# Side-chain requirements of a nanobody against a Chryseobacterium plasmid stabilization protein

A glutamate sits in the middle of a helical surface on a plasmid stabilization protein from the Chryseobacterium group, its charge set among leucines and aromatic rings. This surface is the target of a 117-residue nanobody. All structures and binding outcomes described here are predictions from modeled complexes, not measurements.

Target sequence: MAFKIIISDEAKADLEHSYLYYKTKVNKKIADNFFKDFKSSLNTISKNPYFKIWFEDFHGKLMKKYPFLIFYTIDKNAGIIVVSRVFHTSKNPEKYP

Starting nanobody: EVQLVESGGGLVQPGGSLRLSCVGSGRTFNRLSVGWYRQAPGQEPEFLARITSVGSPIYADSVKGRFTISRDLAKSTVYLQMDYLKPEDTAVYYCNAGDFLSMRDAWGQGTQVTVSS

Predicted complex (target, then binder):
Amino acid sequence: MAFKIIISDEAKADLEHSYLYYKTKVNKKIADNFFKDFKSSLNTISKNPYFKIWFEDFHGKLMKKYPFLIFYTIDKNAGIIVVSRVFHTSKNPEKYP
Amino acid sequence: EVQLVESGGGLVQPGGSLRLSCVGSGRTFNRLSVGWYRQAPGQEPEFLARITSVGSPIYADSVKGRFTISRDLAKSTVYLQMDYLKPEDTAVYYCNAGDFLSMRDAWGQGTQVTVSS
Repeated sequence: MAFKIIISDEAKADLEHSYLYYKTKVNKKIADNFFKDFKSSLNTISKNPYFKIWFEDFHGKLMKKYPFLIFYTIDKNAGIIVVSRVFHTSKNPEKYP
Repeated sequence: EVQLVESGGGLVQPGGSLRLSCVGSGRTFNRLSVGWYRQAPGQEPEFLARITSVGSPIYADSVKGRFTISRDLAKSTVYLQMDYLKPEDTAVYYCNAGDFLSMRDAWGQGTQVTVSS
């Protein structure tokens, strides 16, 4: 039913960069909440992966609380989703509670 | 299991430079994110710089422009080039290697850096 999720090395680096940004620029709580929002978004993707295609074969899912897009591809035959990148959407400054 | 050995610390005058090395052993070191931290006596550890598994660097604001992290995969070594050193940079410097998603990491034993005339 749900797809298996594999996170690429590039996506891991994207996540680590953003996590450390929040941890050093704001605080650990905001950084942890970023990671929680990412994990929640992965759960949504695994259950219903057919969000909008942004370019080529890449689907994108906007994270709910943080202004990031999760880019992924679907290997339907293998039942696998590969998370390829996690990018900040915005030219706007980050605003957080 | 990854084992880390730091080297390159020592005594240097203010304004001077040092290059720290973190040599990793173990099969996975080149695929790990590797970073540098420092701790002065009586203070909490401070994040300085990290190089991700794909080679992208991340710096703390306190050292941006003075410190440069780099990686030599052939030598299984991560470097911290430290320029324009100040007495405030005096601390034990630690290397850390880990996989961000697993939240498990390894630490070196540290190398002392002393900036003093």

Residues are numbered sequentially along each chain, without an antibody numbering scheme. The glutamate, target E16, accepts a hydrogen bond from nanobody S33 in CDR1 and forms a salt bridge with R50 in CDR2. Elsewhere in CDR2, T52 rests on target A13, V54 on D9 and E10, and I58 on E16, H17 and L20. From CDR3, F100 and L101 cover a largely hydrophobic patch that includes target I7, L15, Y19 and F35. In the framework, F47 lies against target L20 and T24, and D61 pairs with K25.

Each design is compared with the working design, the best so far. Mutations always refer to the nanobody.

## 1. S33N

The predicted effect of S33N, in CDR1, is negative. The original serine donates a hydrogen bond to target E16, whereas the asparagine design cannot be placed confidently on the target. An amide can also donate, but its greater reach may suit this position poorly.

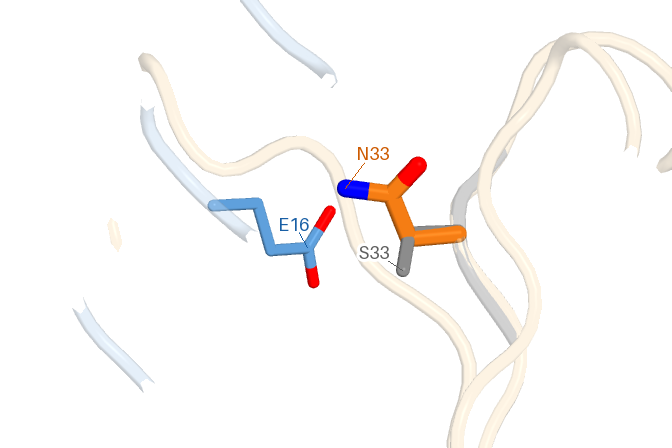
S33N beside target E16, overlaid on the earlier pose, with the old side chain gray, the new one orange and target residues blue. Here and below, any dashes link polar atoms that lie close in one sampled model; only those that persist from model to model count as bonds in the text.

## 2. R50S, S53N, F100Y and L101G

Combining R50S and S53N in CDR2 with F100Y and L101G in CDR3 is expected to give a weaker binder. No reliable pose emerges. Serine cannot reproduce the R50 salt bridge to target E16, and glycine lacks the side chain with which L101 meets target I7, K12 and F35. Either loss could matter, as could the other mutations.

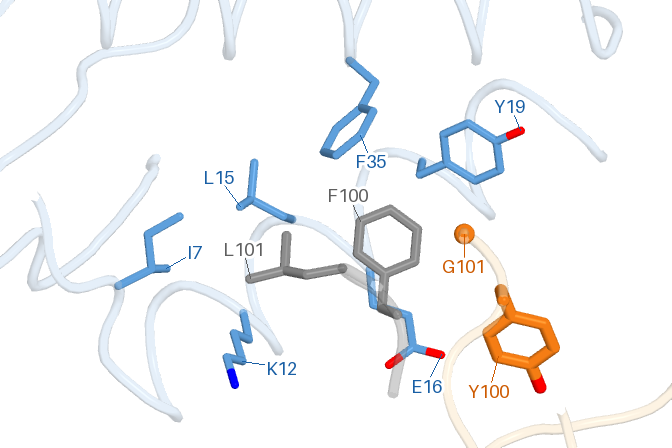
F100Y and L101G overlaid on the earlier pose, with target I7, K12, L15, E16, Y19 and F35.

## 3. S33R and L101I

Together, S33R and L101I have a negative predicted effect. The binding mode becomes uncertain. Isoleucine preserves the hydrocarbon character facing target I7 and F35, so the long arginine replacing a compact hydrogen-bond donor to E16 is the likelier cause, although neither is tested alone.

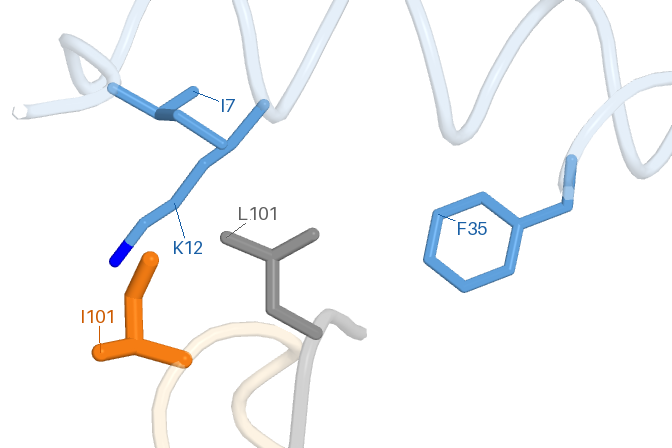
L101I overlaid on the earlier pose, near target I7, K12 and F35.

## 4. S33G, T52V, D99N and F100E

A design carrying S33G, T52V, D99N and F100E is expected to be a weaker binder. Its position on the target is unresolved. Glycine removes the hydroxyl that bonds to target E16, while glutamate puts a negative charge where F100 lies against L15, Y19, F35 and E16 itself. Both plausibly outweigh the change at D99, which only grazes target K12.

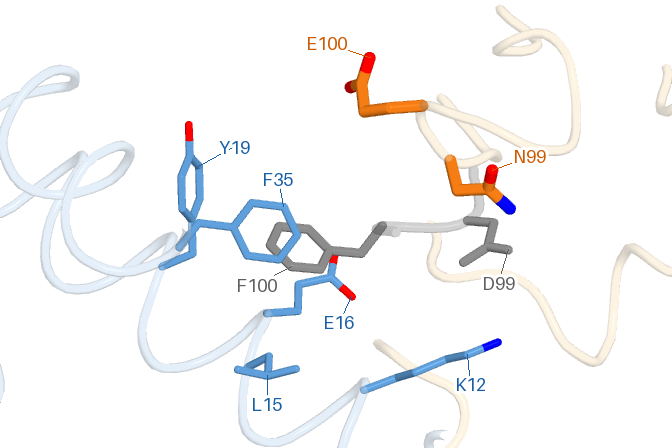
F100E and D99N overlaid on the earlier pose, with target K12, L15, E16, Y19 and F35.

## 5. T52F, V54T, D99F and F100N

For T52F, V54T, D99F and F100N, the predicted effect is negative. With no dependable pose, the explanation rests on the old contacts. Phenylalanine may be too large for the place T52 occupies against target A13, and asparagine offers little nonpolar surface to L15, Y19 and F35.

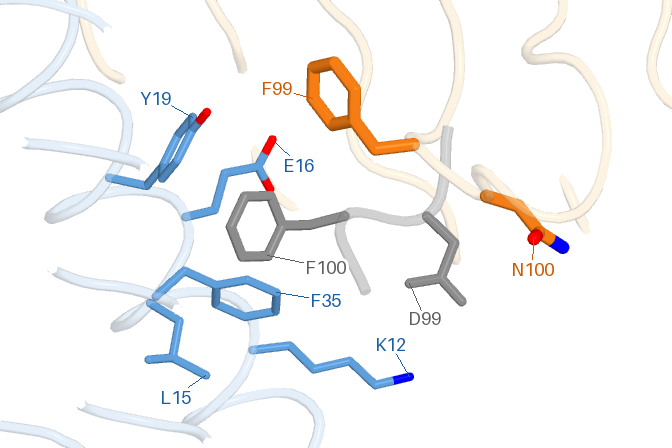
F100N and D99F overlaid on the earlier pose, with target K12, L15, E16, Y19 and F35.

## 6. I58R

I58R, in CDR2, is expected to make a weaker binder. Isoleucine lies across target E16, H17 and L20, but the arginine design has no well-defined placement. Despite the nearby glutamate, a flexible, charged side chain appears to be a poor substitute for this packing.

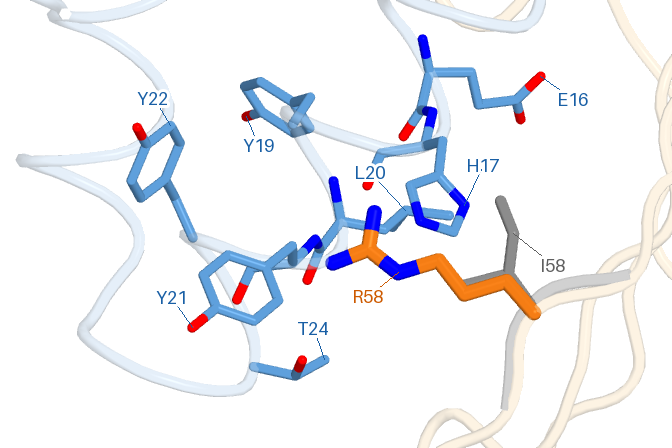
I58R overlaid on the earlier pose, among target E16, H17, Y19, L20, Y21, Y22 and T24.

## 7. V34T

The predicted effect of V34T, in CDR1, is positive. Neither valine nor threonine touches the target consistently, so the contacts do not explain the gain. An indirect influence on neighboring S33 is conceivable. The working design now includes T34.

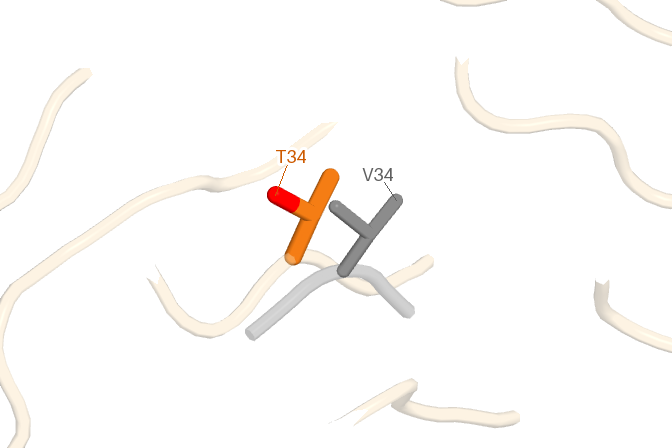
V34T, with no target residue close enough to be drawn.

## 8. S33A, T52V, S53T and I58W

With S33A, T52V, S53T and I58W, the nanobody is expected to be a much weaker binder. The complex cannot be modeled with confidence. Alanine cannot supply the side-chain hydrogen bond to target E16, and tryptophan adds considerable bulk where I58 meets H17 and L20. The individual contributions remain unknown.

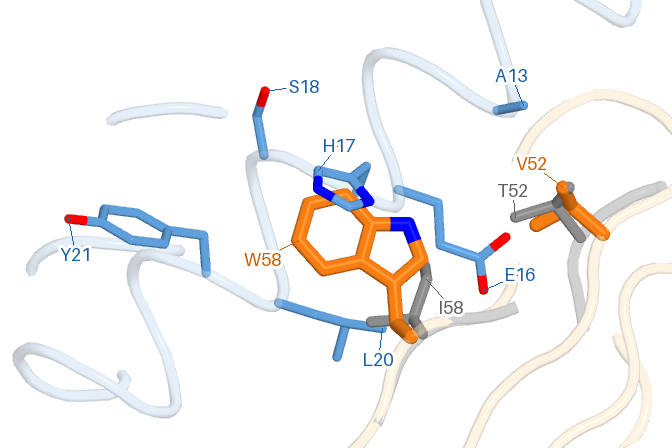
I58W and T52V overlaid on the earlier pose, with target A13, E16, H17, S18, L20 and Y21.

## 9. R31E

R31E, in CDR1, has a negative predicted effect. In the working design, R31 forms a salt bridge with target D9; the mutant yields no trustworthy pose. Reversing the charge probably turns that attraction into repulsion.

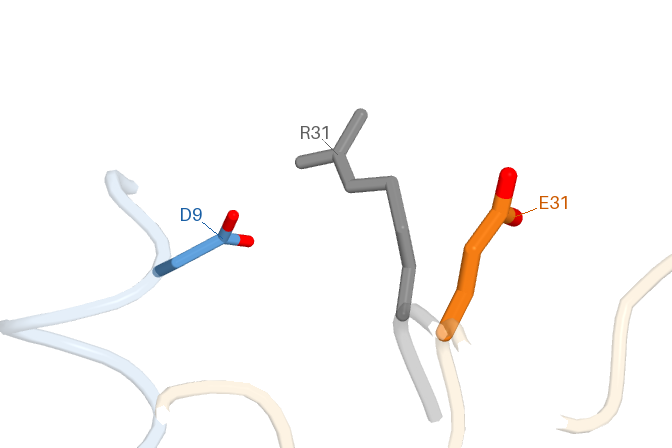
R31E beside target D9.

## 10. S53R

For S53R, in CDR2, the predicted effect is strongly negative. Serine only brushes target D9, and with arginine the docking becomes uncertain. Arginine might in principle pair with D9, but its length and the nearby positive charge of target K12 may work against it.

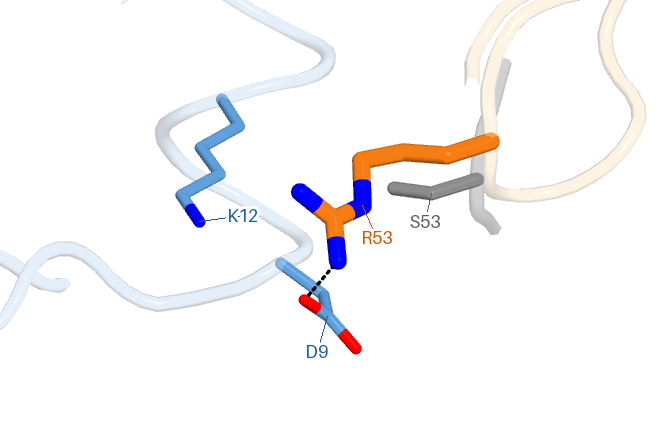
S53R near target D9 and K12.

## 11. T28S, R31S, V54T and R104E

The combination of T28S, R31S, V54T and R104E is expected to be a far weaker binder. No convincing pose results. T28 and R104 have no persistent target contacts to lose, which directs suspicion toward the others: R31S removes the charge paired with target D9, and V54T makes the side chain resting on D9 and E10 more polar.

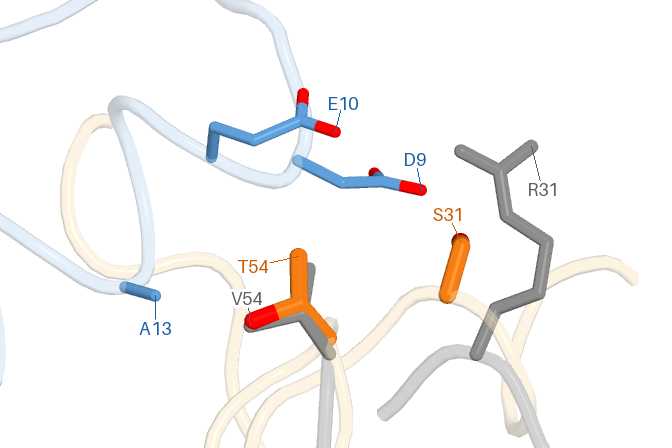
V54T and R31S with target D9, E10 and A13.

## 12. S53V

S53V is expected to produce a stronger binder. Valine packs against target D9, which serine scarcely reaches, although F100 loses its contact with E16. A compact nonpolar group seems to fill this space without the length or charge of arginine. V53 joins T34 in the working design.

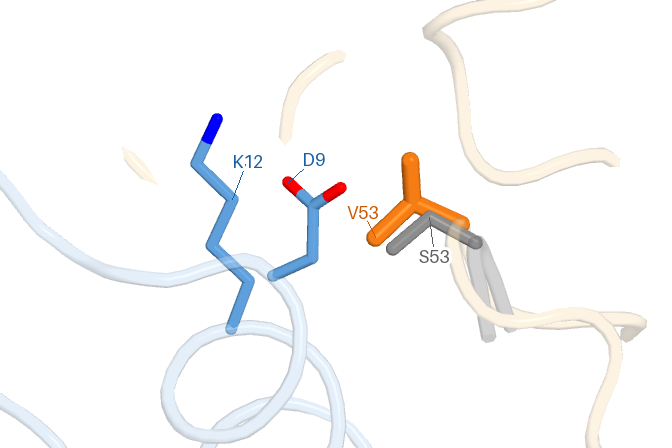
S53V near target D9 and K12.

## 13. R50W and L101D

The predicted effect of R50W with L101D is strongly negative. Tryptophan still contacts target E16 and L20, but a hydrogen bond replaces the salt bridge, and I58 loses touch with E16. Aspartate gains a salt bridge to target K12 while giving up the packing of leucine on I7, K12 and F35. The new charge pair apparently cannot offset these combined losses.

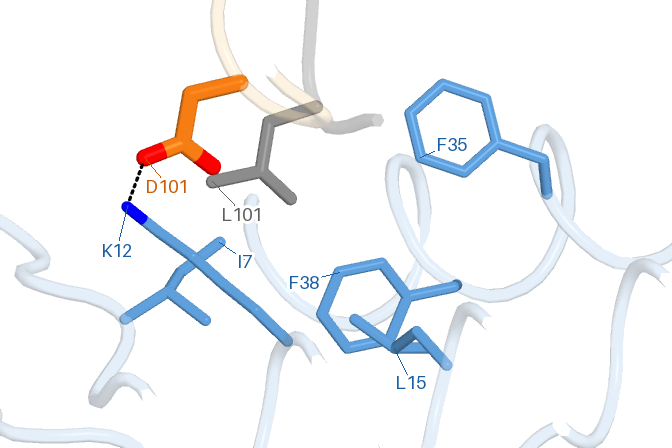
L101D among target I7, K12, L15, F35 and F38.

## 14. N30R, F100L, L101I and M103G

Taken together, N30R, F100L, L101I and M103G have a positive predicted effect. L100 keeps the contacts with target L15, Y19 and F35, and I101 those with I7, K12 and F35. G103 gives up the methionine's contact with F35, while position 30 makes no steady contact before or after. These contacts do not explain the gain, but they suggest that the patch accepts different aliphatic shapes. All four mutations are carried forward.

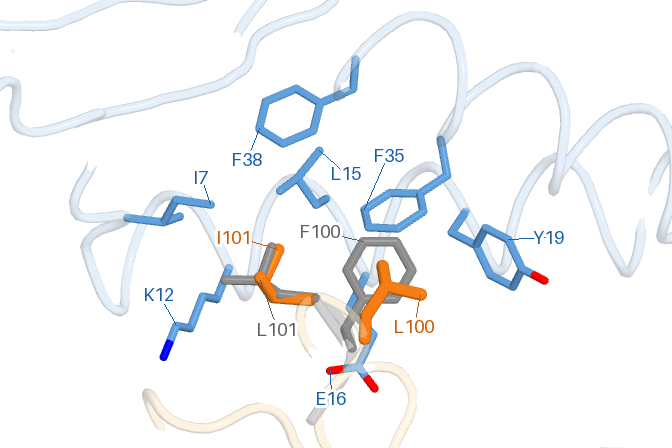
L101I and F100L with target I7, K12, L15, E16, Y19, F35 and F38.

## 15. R50H

With R50H, the design is expected to be a weaker binder. Histidine forms a hydrogen bond to target E16 but loses the salt bridge and the packing on E16 and L20. Arginine probably suits this position because it offers both a full charge and a long nonpolar stem.

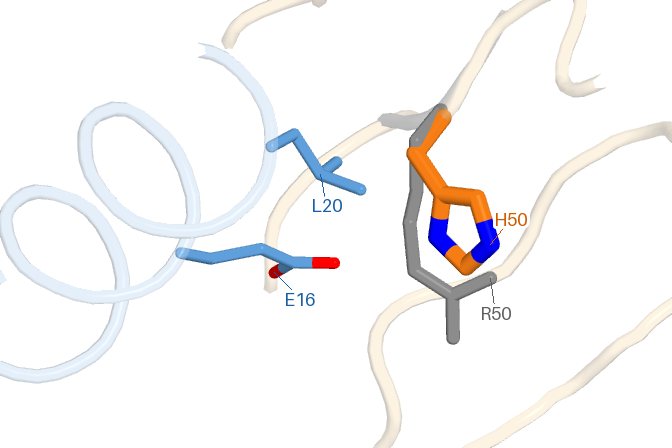
R50H beside target E16 and L20.

## 16. R31K, S33A, I58G and L100N

R31K, S33A, I58G and L100N jointly have a large negative predicted effect. The pose is no longer reliable. Lysine retains a charge that could pair with target D9, but the other mutations remove the hydroxyl bonded to E16, the side chain covering H17 and L20, and the hydrophobic group facing L15, Y19 and F35. The damage may well be cumulative.

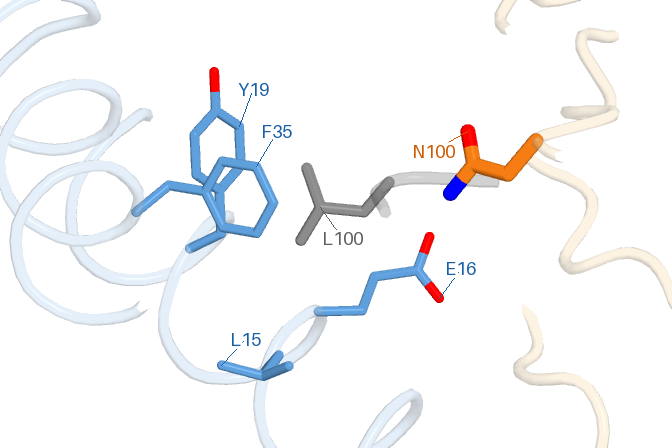
L100N overlaid on the earlier pose, with target L15, E16, Y19 and F35.

## 17. S33Y

S33Y is expected to give a much weaker binder. Tyrosine presses against target E16 instead of hydrogen bonding to it, and both R50 and I58 lose contact with that glutamate, including the R50 salt bridge. A new backbone hydrogen bond from V53 to E16 and packing of V54 on A13 do not compensate. The ring appears to disrupt an arrangement that fits serine closely.

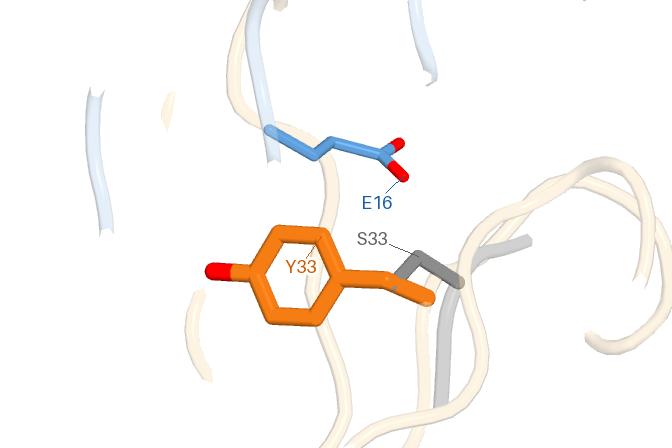
S33Y beside target E16.

## 18. T52S and I58Y

For T52S with I58Y, the predicted effect is positive. Serine keeps the contact with target A13. Tyrosine gives up E16 but retains H17 and L20, reaches Y21 and forms a hydrogen bond to T24; elsewhere, I101 loses contact with K12. The extended coverage of the helix is a plausible source of the gain, though the two mutations are not separated. Both are retained.

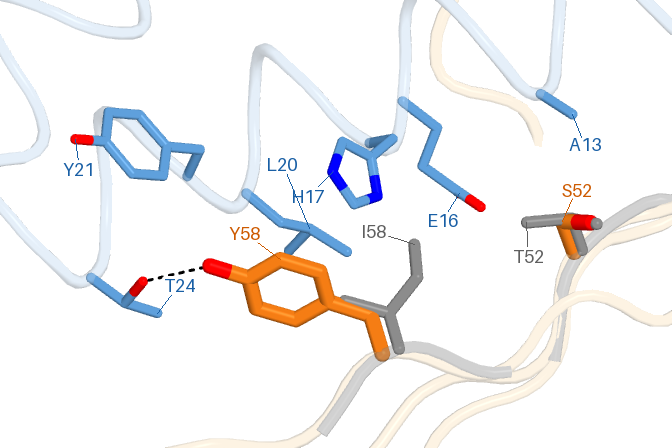
I58Y and T52S with target A13, E16, H17, L20, Y21 and T24.

## The final design and what the target favors

The best design overall carries N30R, V34T, T52S, S53V, I58Y, F100L, L101I and M103G. Its interface is modeled with confidence, and it is expected to be a much stronger binder than the starting nanobody.

Final sequence: EVQLVESGGGLVQPGGSLRLSCVGSGRTFRRLSTGWYRQAPGQEPEFLARISVVGSPYYADSVKGRFTISRDLAKSTVYLQMDYLKPEDTAVYYCNAGDLISGRDAWGQGTQVTVSS

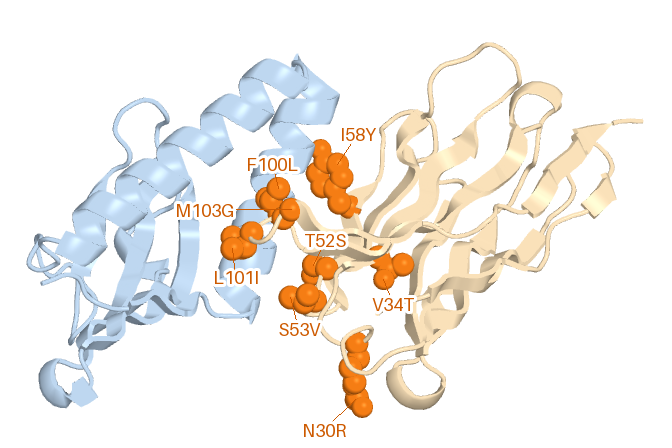
The final complex, with the target pale blue, the nanobody pale orange and side chains that differ from the start shown as orange spheres.

At target E16, the predictions favor a small hydroxyl donor at nanobody position 33 and arginine at 50; every design that replaces either fares worse. Around this polar center, they favor close packing: leucine at 100 and isoleucine at 101 against target I7, L15, Y19 and F35, a small residue at 52 against A13, and valines at 53 and 54 against D9. Tyrosine at 58 suits the stretch from target H17 to T24 by combining a ring with a hydrogen-bonding tip. Framework F47 on target L20 and T24, and D61 paired with K25, persist but remain untested.

The predictions argue against bulk at 33, arginine at 53 or 58, and a negative charge at 31, near target D9. Designs with small polar or charged residues, or glycine, at 100 or 101 also fare worse, although always alongside other mutations. A nearby opposite charge on this target is not reason enough to give up hydrophobic packing.